User: The target is a GntR family transcriptional regulator from Alphaproteobacteria: MAATQEGSLPGRRAQTEAGREGKGPVPPAGARGGEGGGSLNLSGLAYRAVSEMIRDRRLKGGETIVEQRLAETLGVSRTPLREALQRLEGEGLVVKAPNRSFVVRHVELAEYLQSLKVREILEPEAAALAAGRIPVPRLRALRAEAVELNAAPAHTDAHWTSDDAVHRVLAEHCGNKVMARLIESLRITTRLFEIAWLSDRVGPDSSEHIAILDALIDGDARAARRAVQAHIRSLSRFTLTMVG

The starting minibinder is: MSIREELLEFLEKYAKDYPQLARAKAGVEKLYGDNPSPEEIKELEFLLRVFRQFVEEMEKLKQ

Predicted complex (target, then binder):
């Protein structure tokens, strides 16, 4: 199977050629783009790239990460990649295997459903606490995005990103630091299962997020609690229909 | 026994059965010291209620 002529970064081939006069290694050409979008941060770039590869299943749950090959694919050295993988491990997206390699975390159905149950108890209360504490322009921006995504022809990564933002704004404004961290951790767990098992089955419907956002815009703590509870219960029902 | 100790003891009791409680235990240990403020005490009391409710519901499903 021959290598295709994919649009790789020009600097990868040039990193050995552009500066080669028998001198030592040059910095990775991954910085070729310069200062265009902000500070260069190779570890942050690697973190975001690996996160995206997990979300779109280019790296699958249970898969061992071959660090040298992945660093080459991303156009970074192993050091910033390893820093990114350690951060992902701390967040629960990857785990260390007994042989010290990084493995994409795999989540089973039982852990998913148990995690949704904790979310069902915890997140409605976070929403009630956050009601009236979230800047209304932020909520309106999120709502406008959810309306657009609801009308989309299919579910995409933008839908996952919007879902993350809606739930994150609740956690950030609930006033309880451990609650916020637990919600984030539980959402990473449930997202890993959803990516692995439900990505091909979820639709573009964002109406439940719109209902949550409407309750928050109204500052209605009871409506927000009910909307979030209903949303998490519907995730459980959807999953049981799909795997049952 | 303090509310922090009570919560950690509860989480430890069920940590082998429920990974969510193992992660919660680590979070509580990291974010709360031995002398929580009055506000932190309320946060810990709420978390204990959440995880008691969770375990109660999971134990019902085993029946």
């Amino acid at each position: 199977m021959a290598a295709t002529q994919e649009g790789s970064l020009p600097g990868r081939r040039a990193q050995t050629e552009a500066g080669r006069e028998g001198k030592g290694p040059v910095p990775p050409a991954g910085a070729r783009g310069g200062e265009g979008g902000g500070s260069l941060n190779l570890s942050g770039l690697a973190y975001r790239a690996v996160s995206e590869m997990i979300r779109d299943r280019r790296l699958k749950g249970g898969e061992t990460i071959v660090e040298q090959r992945l660093a080459e694919t991303l156009g970074v050295s192993r050091t910033p990649l390893r820093e990114a993988l350690q951060r992902l491990e701390g967040e629960g997206l990857v785990v260390k295997a007994p042989n010290r390699s990084f493995v994409v975390r795999h989540v089973e159905l039982a852990e998913y459903l148990q995690s949704l149950k904790v979310r069902e108890i915890l997140e409605p209360e976070a929403a009630a606490l956050a009601a009236g504490r979230i800047p209304v322009p932020r909520l309106r921006a999120l709502r406008a995005e959810a309306v657009e995504l609801n009308a989309a022809p299919a579910h995409t990564d933008a839908h996952w990103t919007s879902d993350d933002a809606v739930h994150r704004v609740l956690a950030e404004h609930c006033g309880n630091k451990v609650m916020a961290r637990l919600i984030e951790s539980l959402r990473i767990t449930t997202r890993l299962f959803e990516i692995a098992w439900l990505s091909d089955r979820v639709g573009p419907d964002s109406s439940e997020h719109i209902a949550i956002l409407d309750a928050l815009i109204d500052g209605d703590a009871r409506a927000a609690r009910r909307a979030v509870q209903a949303h998490i219960r519907s995730l459980s029902r959807f999953t049981l229909t799909m795997v049952g | 026994m303090s509310i922090r100790e009570e919560l950690l003891e509860f989480l430890e009791k069920y940590a082998k059965d429920y990974p969510q409680l193992a992660r919660a235990k680590a979070g509580v240990e990291k974010l709360y010291g031995d002398n929580p403020s009055p506000e932190e005490i309320k946060e810990l009391e709420f978390l204990l209620r959440v995880f008691r409710q969770f375990v109660e519901e999971m134990e019902k499903l085993k029946q």

Where do they meet?

Reply: Mainly along target helices spanning E111 to E125 and K177 to T189. Residues numbered above 100 here are the target's, and the rest are the binder's. Binder helix 2 brings Q20 and R23 to E111, while helix 3 lays F46, L47, V50, F51 and F54 across a hydrophobic patch including V118, L122, V178 and L182. All structures and binding effects here are computed predictions, with no laboratory measurement behind them.

User: Should E43→W go into affinity maturation?

Reply: No, it is predicted to undermine binding relative to the parent, meaning the best design so far. E43 rests against N176, whereas the variant cannot be placed reliably. A bulky indole may suit this polar loop poorly.

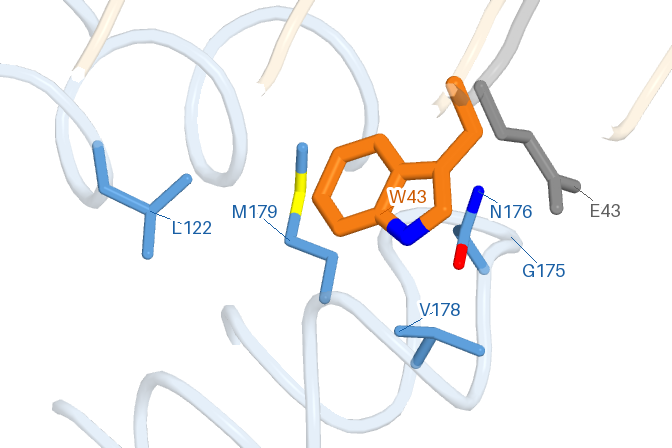
E43→W near target N176, V178 and M179, with the old side chain gray, the new one orange and target residues blue. Here and below, any dashes link polar atoms that lie close in one sampled model; only those that persist from model to model count as bonds in the text.

User: Would Q20→K/R23→Q/E43→Y outcompete the parent?

Reply: No, it is expected to lose. In the parent, Q20 hydrogen-bonds to S115 and the E111 backbone, and R23 forms a salt bridge with E111. The variant's position is uncertain; disrupting that network could be why, though Y43 may contribute.

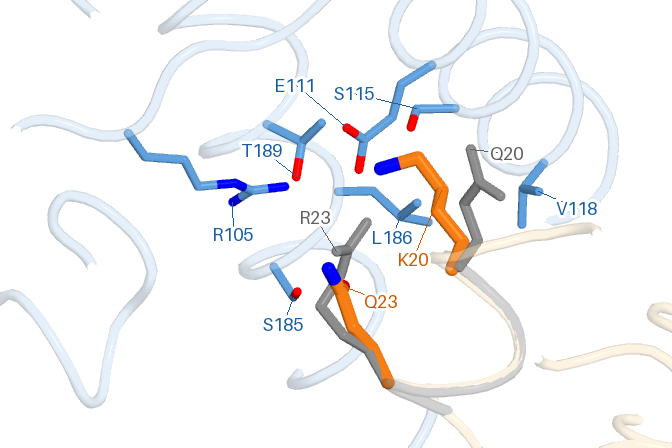
Q20→K/R23→Q laid onto the parent's pose, near target E111, S115 and S185.

User: Does E43→D/L47→D/F51→W weaken or strengthen the association?

Reply: It weakens the predicted association, leaving no dependable binding mode. L47 normally covers V178, and F51 covers V118 and L182. Burying a carboxylate or a larger ring there is plausibly costly, but neither is tested alone.

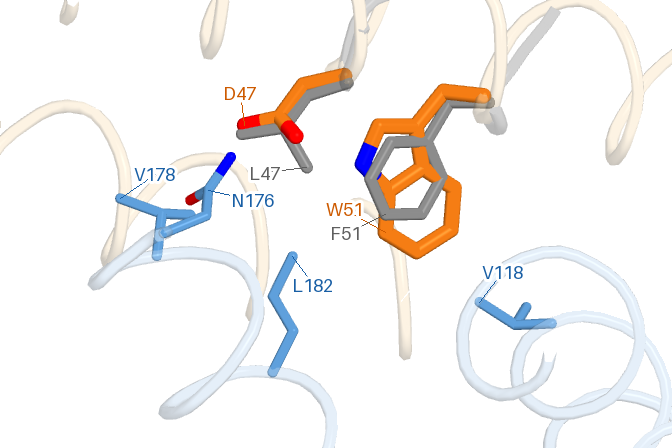
L47→D/F51→W overlaid on the parent's pose, beside target V118, V178 and L182.

User: Good or bad for binding: Y18→Q/Q53→K/F54→I?

Reply: Bad, as modelled, and the docking becomes unclear. The parent's Y18 and F54 both meet Q114, while Q53 touches I121. Losing aromatic surface along this target helix may matter.

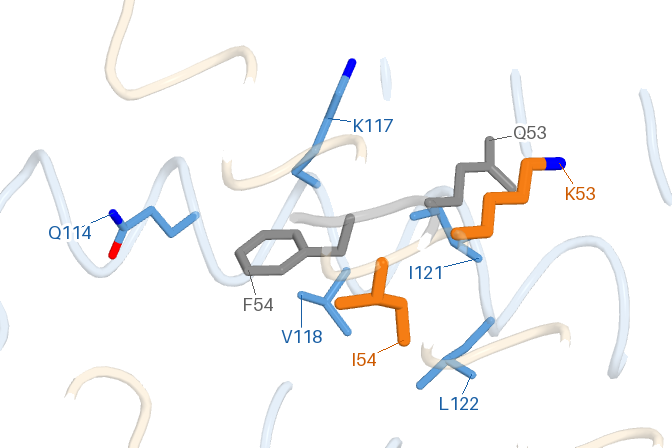
Q53→K/F54→I beside target Q114, K117, V118 and I121.

User: Would F46→Y/F51→I/M58→K compromise the binder's hold?

Reply: Yes, a looser hold is predicted, with no clear placement. The changes add a hydroxyl to the ring facing L122 and M179, shrink the side chain on L182, and put a positive charge near K117. Any could be responsible.

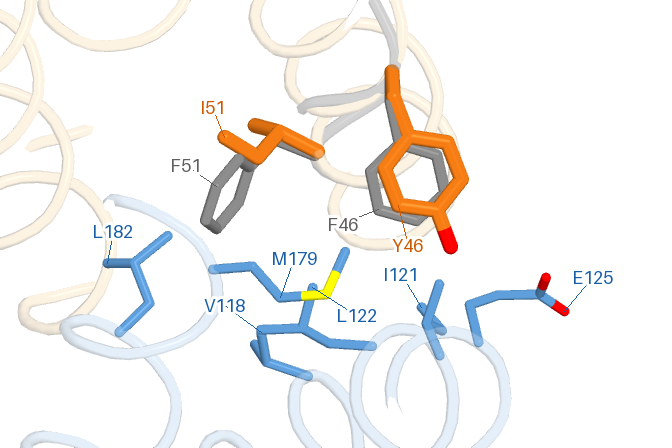
F46→Y/F51→I superposed on the parent's pose, near target L122, M179 and L182.

User: Does P19→I/E40→K/L47→Y belong in affinity maturation?

Reply: No, computed binding suffers and the arrangement is unresolved. In the parent, P19 leans on E111, E40 grazes K177 and L47 meets V178. Lysine might repel K177, or tyrosine might crowd the patch.

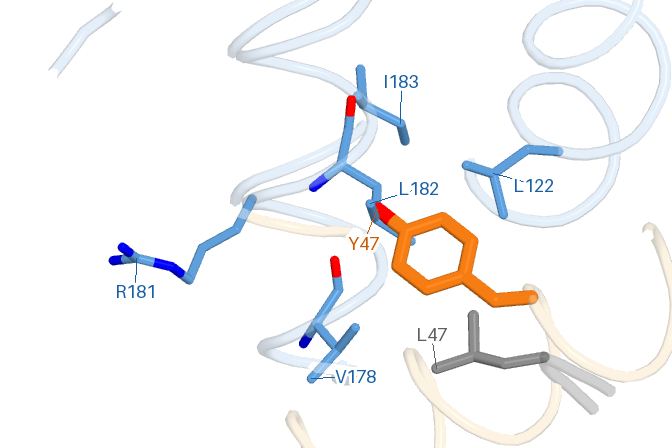
L47→Y laid onto the parent's pose, among target L122, V178 and L182.

User: Would Q20→R/L31→Q/F54→Y beat the parent to the target?

Reply: No, it is predicted to lose, so the starting design remains the parent. Without a trustworthy complex, explanations are tentative: arginine may not fit Q20's niche by S115, and glutamine makes L31's contact with V178 more polar.

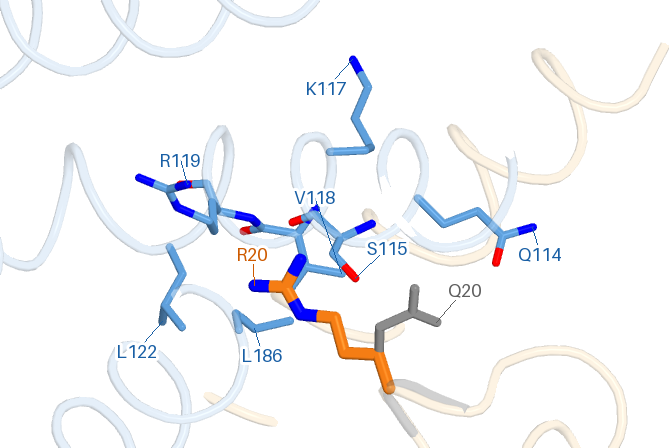
Q20→R overlaid on the parent's pose, near target S115, V118 and L186.

User: Does G27→F weaken or strengthen the association?

Reply: It strengthens it greatly in the prediction, and this variant becomes the parent. G27 has no stable contact, whereas phenylalanine reaches from helix 2 to R181, L182 and S185. The ring probably fills vacant space, and replacing glycine may also steady the helix.

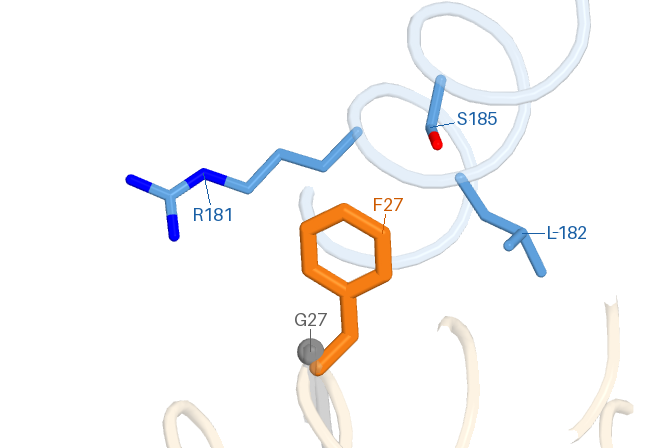
G27→F against target R181, L182 and S185.

User: Is E43→D good or bad for binding?

Reply: Neither, by prediction, so the parent keeps E43. Either acid lies against N176, suggesting that a shorter reach is tolerable.

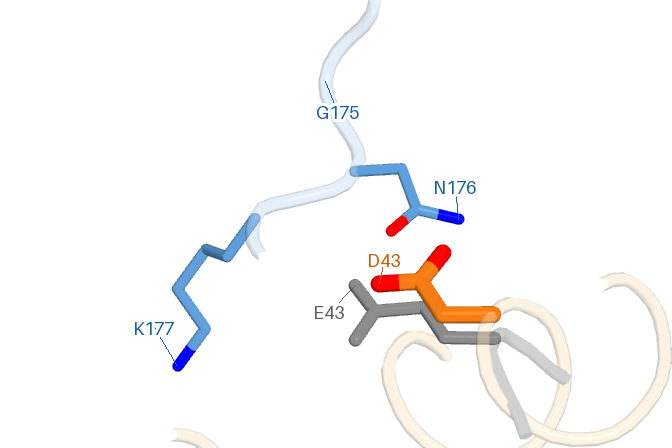
E43→D beside target G175, N176 and K177.

User: Would E29→V loosen the hold?

Reply: Unlikely; the modelled hold stays about the same, and the change is not kept. Neither side chain engages the target consistently, which presumably explains the indifference.

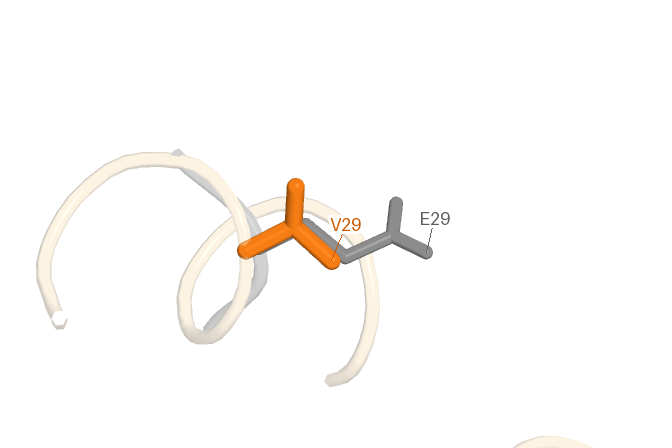
E29→V, with no target residue close enough to draw.

User: Should L31→N/P36→V/E43→D go forward to maturation?

Reply: No, it is expected to impair binding. N31 gives up leucine's packing with V178 and R181, and F27 loses touch with L182 and S185. D43 gains a hydrogen bond to N176, while loop position 36 stays off the interface. The lost leucine is a plausible cause, though not isolated here.

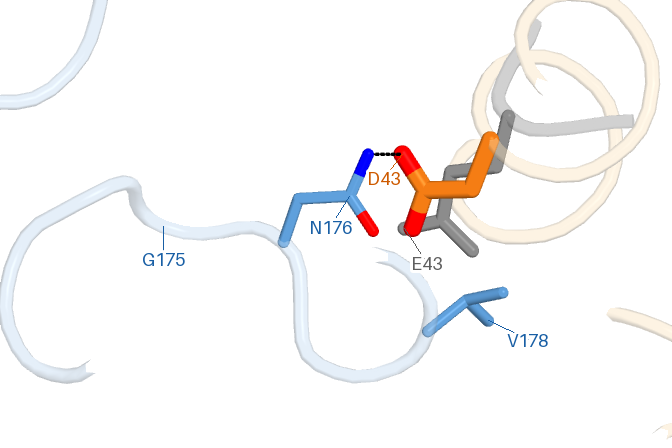
E43→D near target G175, N176 and V178.

User: Would P36→A/L47→M/F51→L outcompete the parent?

Reply: Yes, by a wide predicted margin, making it the new parent, with F27 retained. M47 keeps the V178 contact and extends to L122 and M179. L51 holds L182 but leaves V118, and A36 makes no lasting contact. Elsewhere, Y32 gains a hydrogen bond to the V178 backbone and E43 bonds with N176 and the K177 backbone, although F46 leaves L122. Flexible methionine beside a smaller leucine may seat helix 3 better, but the credit belongs to the whole set.

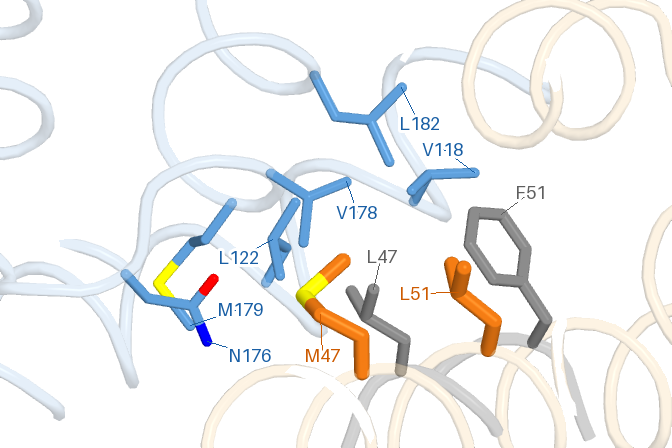
L47→M/F51→L among target L122, V178, M179 and L182.

User: Does Q20→F weaken or strengthen binding?

Reply: It weakens computed binding. The ring contacts V118, L182 and L186 but cannot reproduce glutamine's hydrogen bonds to E111 and S115. Neighbouring Y18 and P19 also lose their packing. Added hydrophobicity apparently does not repay the lost polar anchoring.

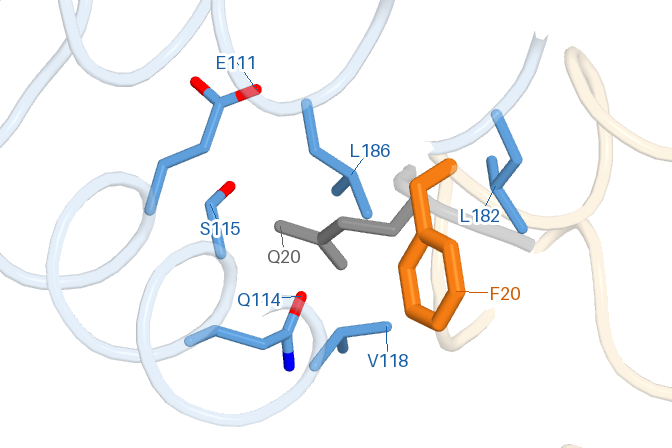
Q20→F near target E111, S115, V118 and L186.

User: Good or bad for binding: Y32→F?

Reply: Bad, according to the prediction. This loop residue still sits against K177 and V178, but its hydrogen bond to the V178 backbone disappears, as does the bond from L31's backbone to K177. The hydroxyl seems to pin this edge of the interface.

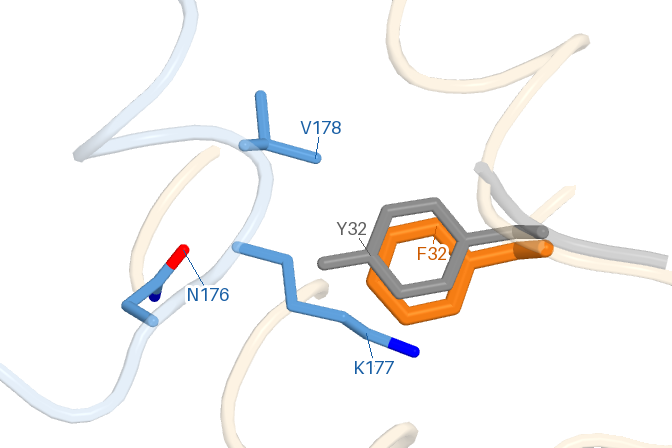
Y32→F beside target N176, K177 and V178.

User: Is A24→S likely to compromise the hold?

Reply: Yes, the predicted loss is large. A24 in helix 2 nestles against L182, which serine only brushes. L51 also loses L182, and P19 loses E111. A hydroxyl is probably unwelcome in this close, nonpolar spot.

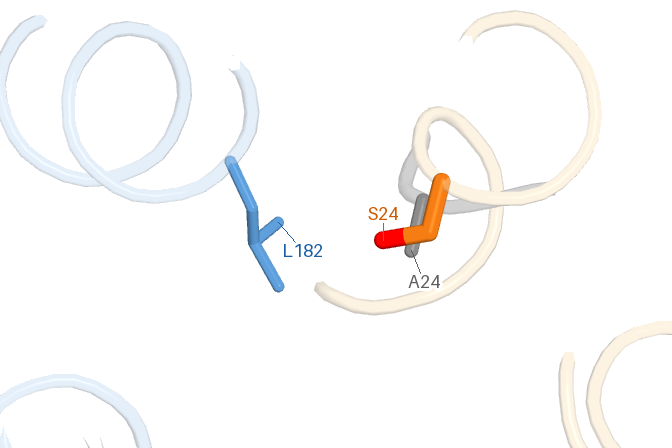
A24→S next to target L182.

User: Should Q20→R/R23→L/E57→D enter affinity maturation?

Reply: No, modelled binding is far poorer, with no reliable docking. The changes replace Q20's hydrogen-bonding amide, remove the charge pairing with E111, and shorten the acid that pairs with K117. Their individual costs cannot be separated.

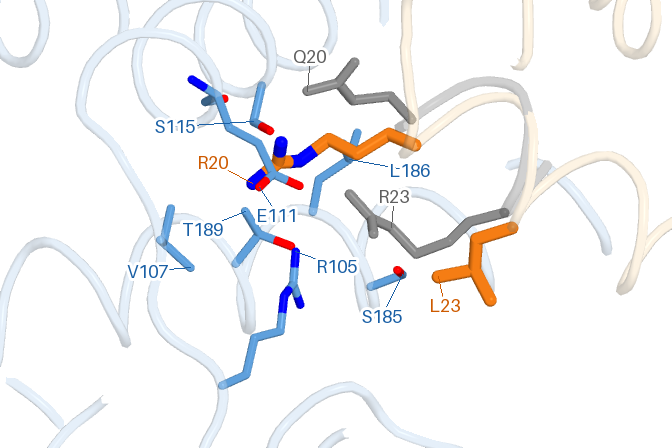
Q20→R/R23→L laid onto the parent's pose, near target R105, E111 and S115.

User: Would Y18→Q outcompete the parent?

Reply: No, it is expected to lose heavily, and its position on the target becomes uncertain. Y18 lies in a loop against Q114, a modest contact that does not explain so large an effect.

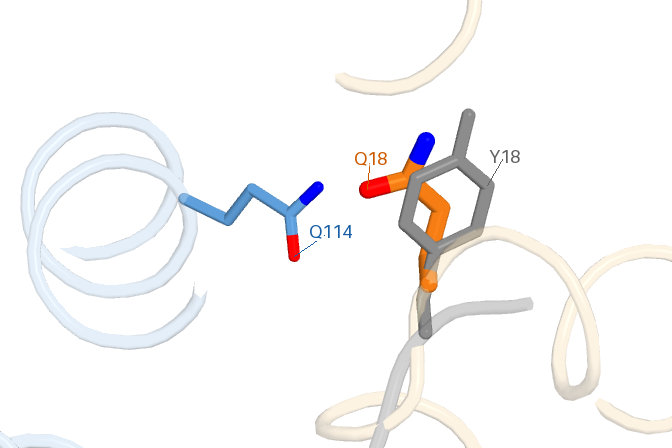
Y18→Q beside target Q114.

User: Does L31→D weaken or strengthen the association?

Reply: It weakens it, as computed. Aspartate gains a salt bridge with R181 but gives up packing with K177 and V178, along with the backbone hydrogen bond to K177. As with the variant carrying N31, a short polar residue seems a poor substitute for leucine.

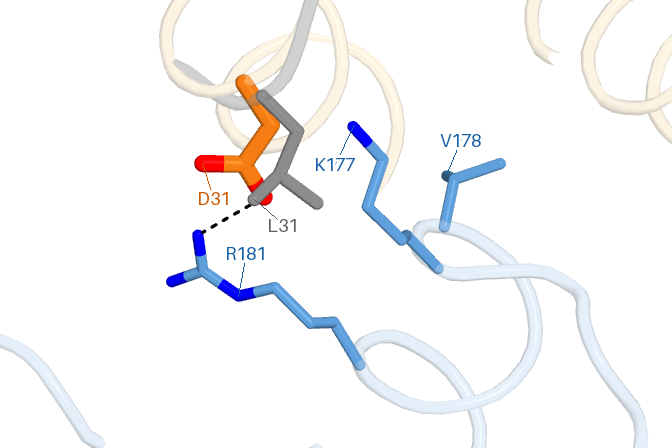
L31→D near target K177, V178 and R181.

User: Which design comes out best overall?

Reply: The one carrying G27→F/P36→A/L47→M/F51→L, which has a confidently modelled interface and is predicted to bind far better than the start.

Its sequence is: MSIREELLEFLEKYAKDYPQLARAKAFVEKLYGDNASPEEIKELEFMLRVLRQFVEEMEKLKQ

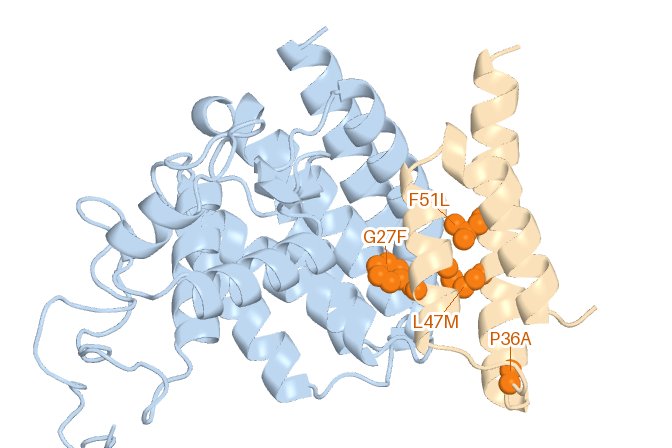
The whole final complex, with the target pale blue, the binder pale orange and side chains that differ from the start as orange spheres.

User: What does this target want from a binder?

Reply: The predictions favor nonpolar coverage around target V178 and L182: small alanine at binder position 24, phenylalanine at 27 and leucine at 31. M47 and L51, favored as a set with A36, continue that surface alongside F46, V50 and F54.

Around this core, they favor Q20 bonding to E111 and S115, Y32 bonding to the V178 backbone, and tyrosine at 18. R23 and E57 provide salt bridges with E111 and K117, though neither is tested alone. Position 43 accepts either acid, and 29 tolerates valine.

They argue against polar replacements at 24 or 31, tryptophan at 43, and trading the hydrogen bonds at 20 or 32 for a purely hydrophobic ring.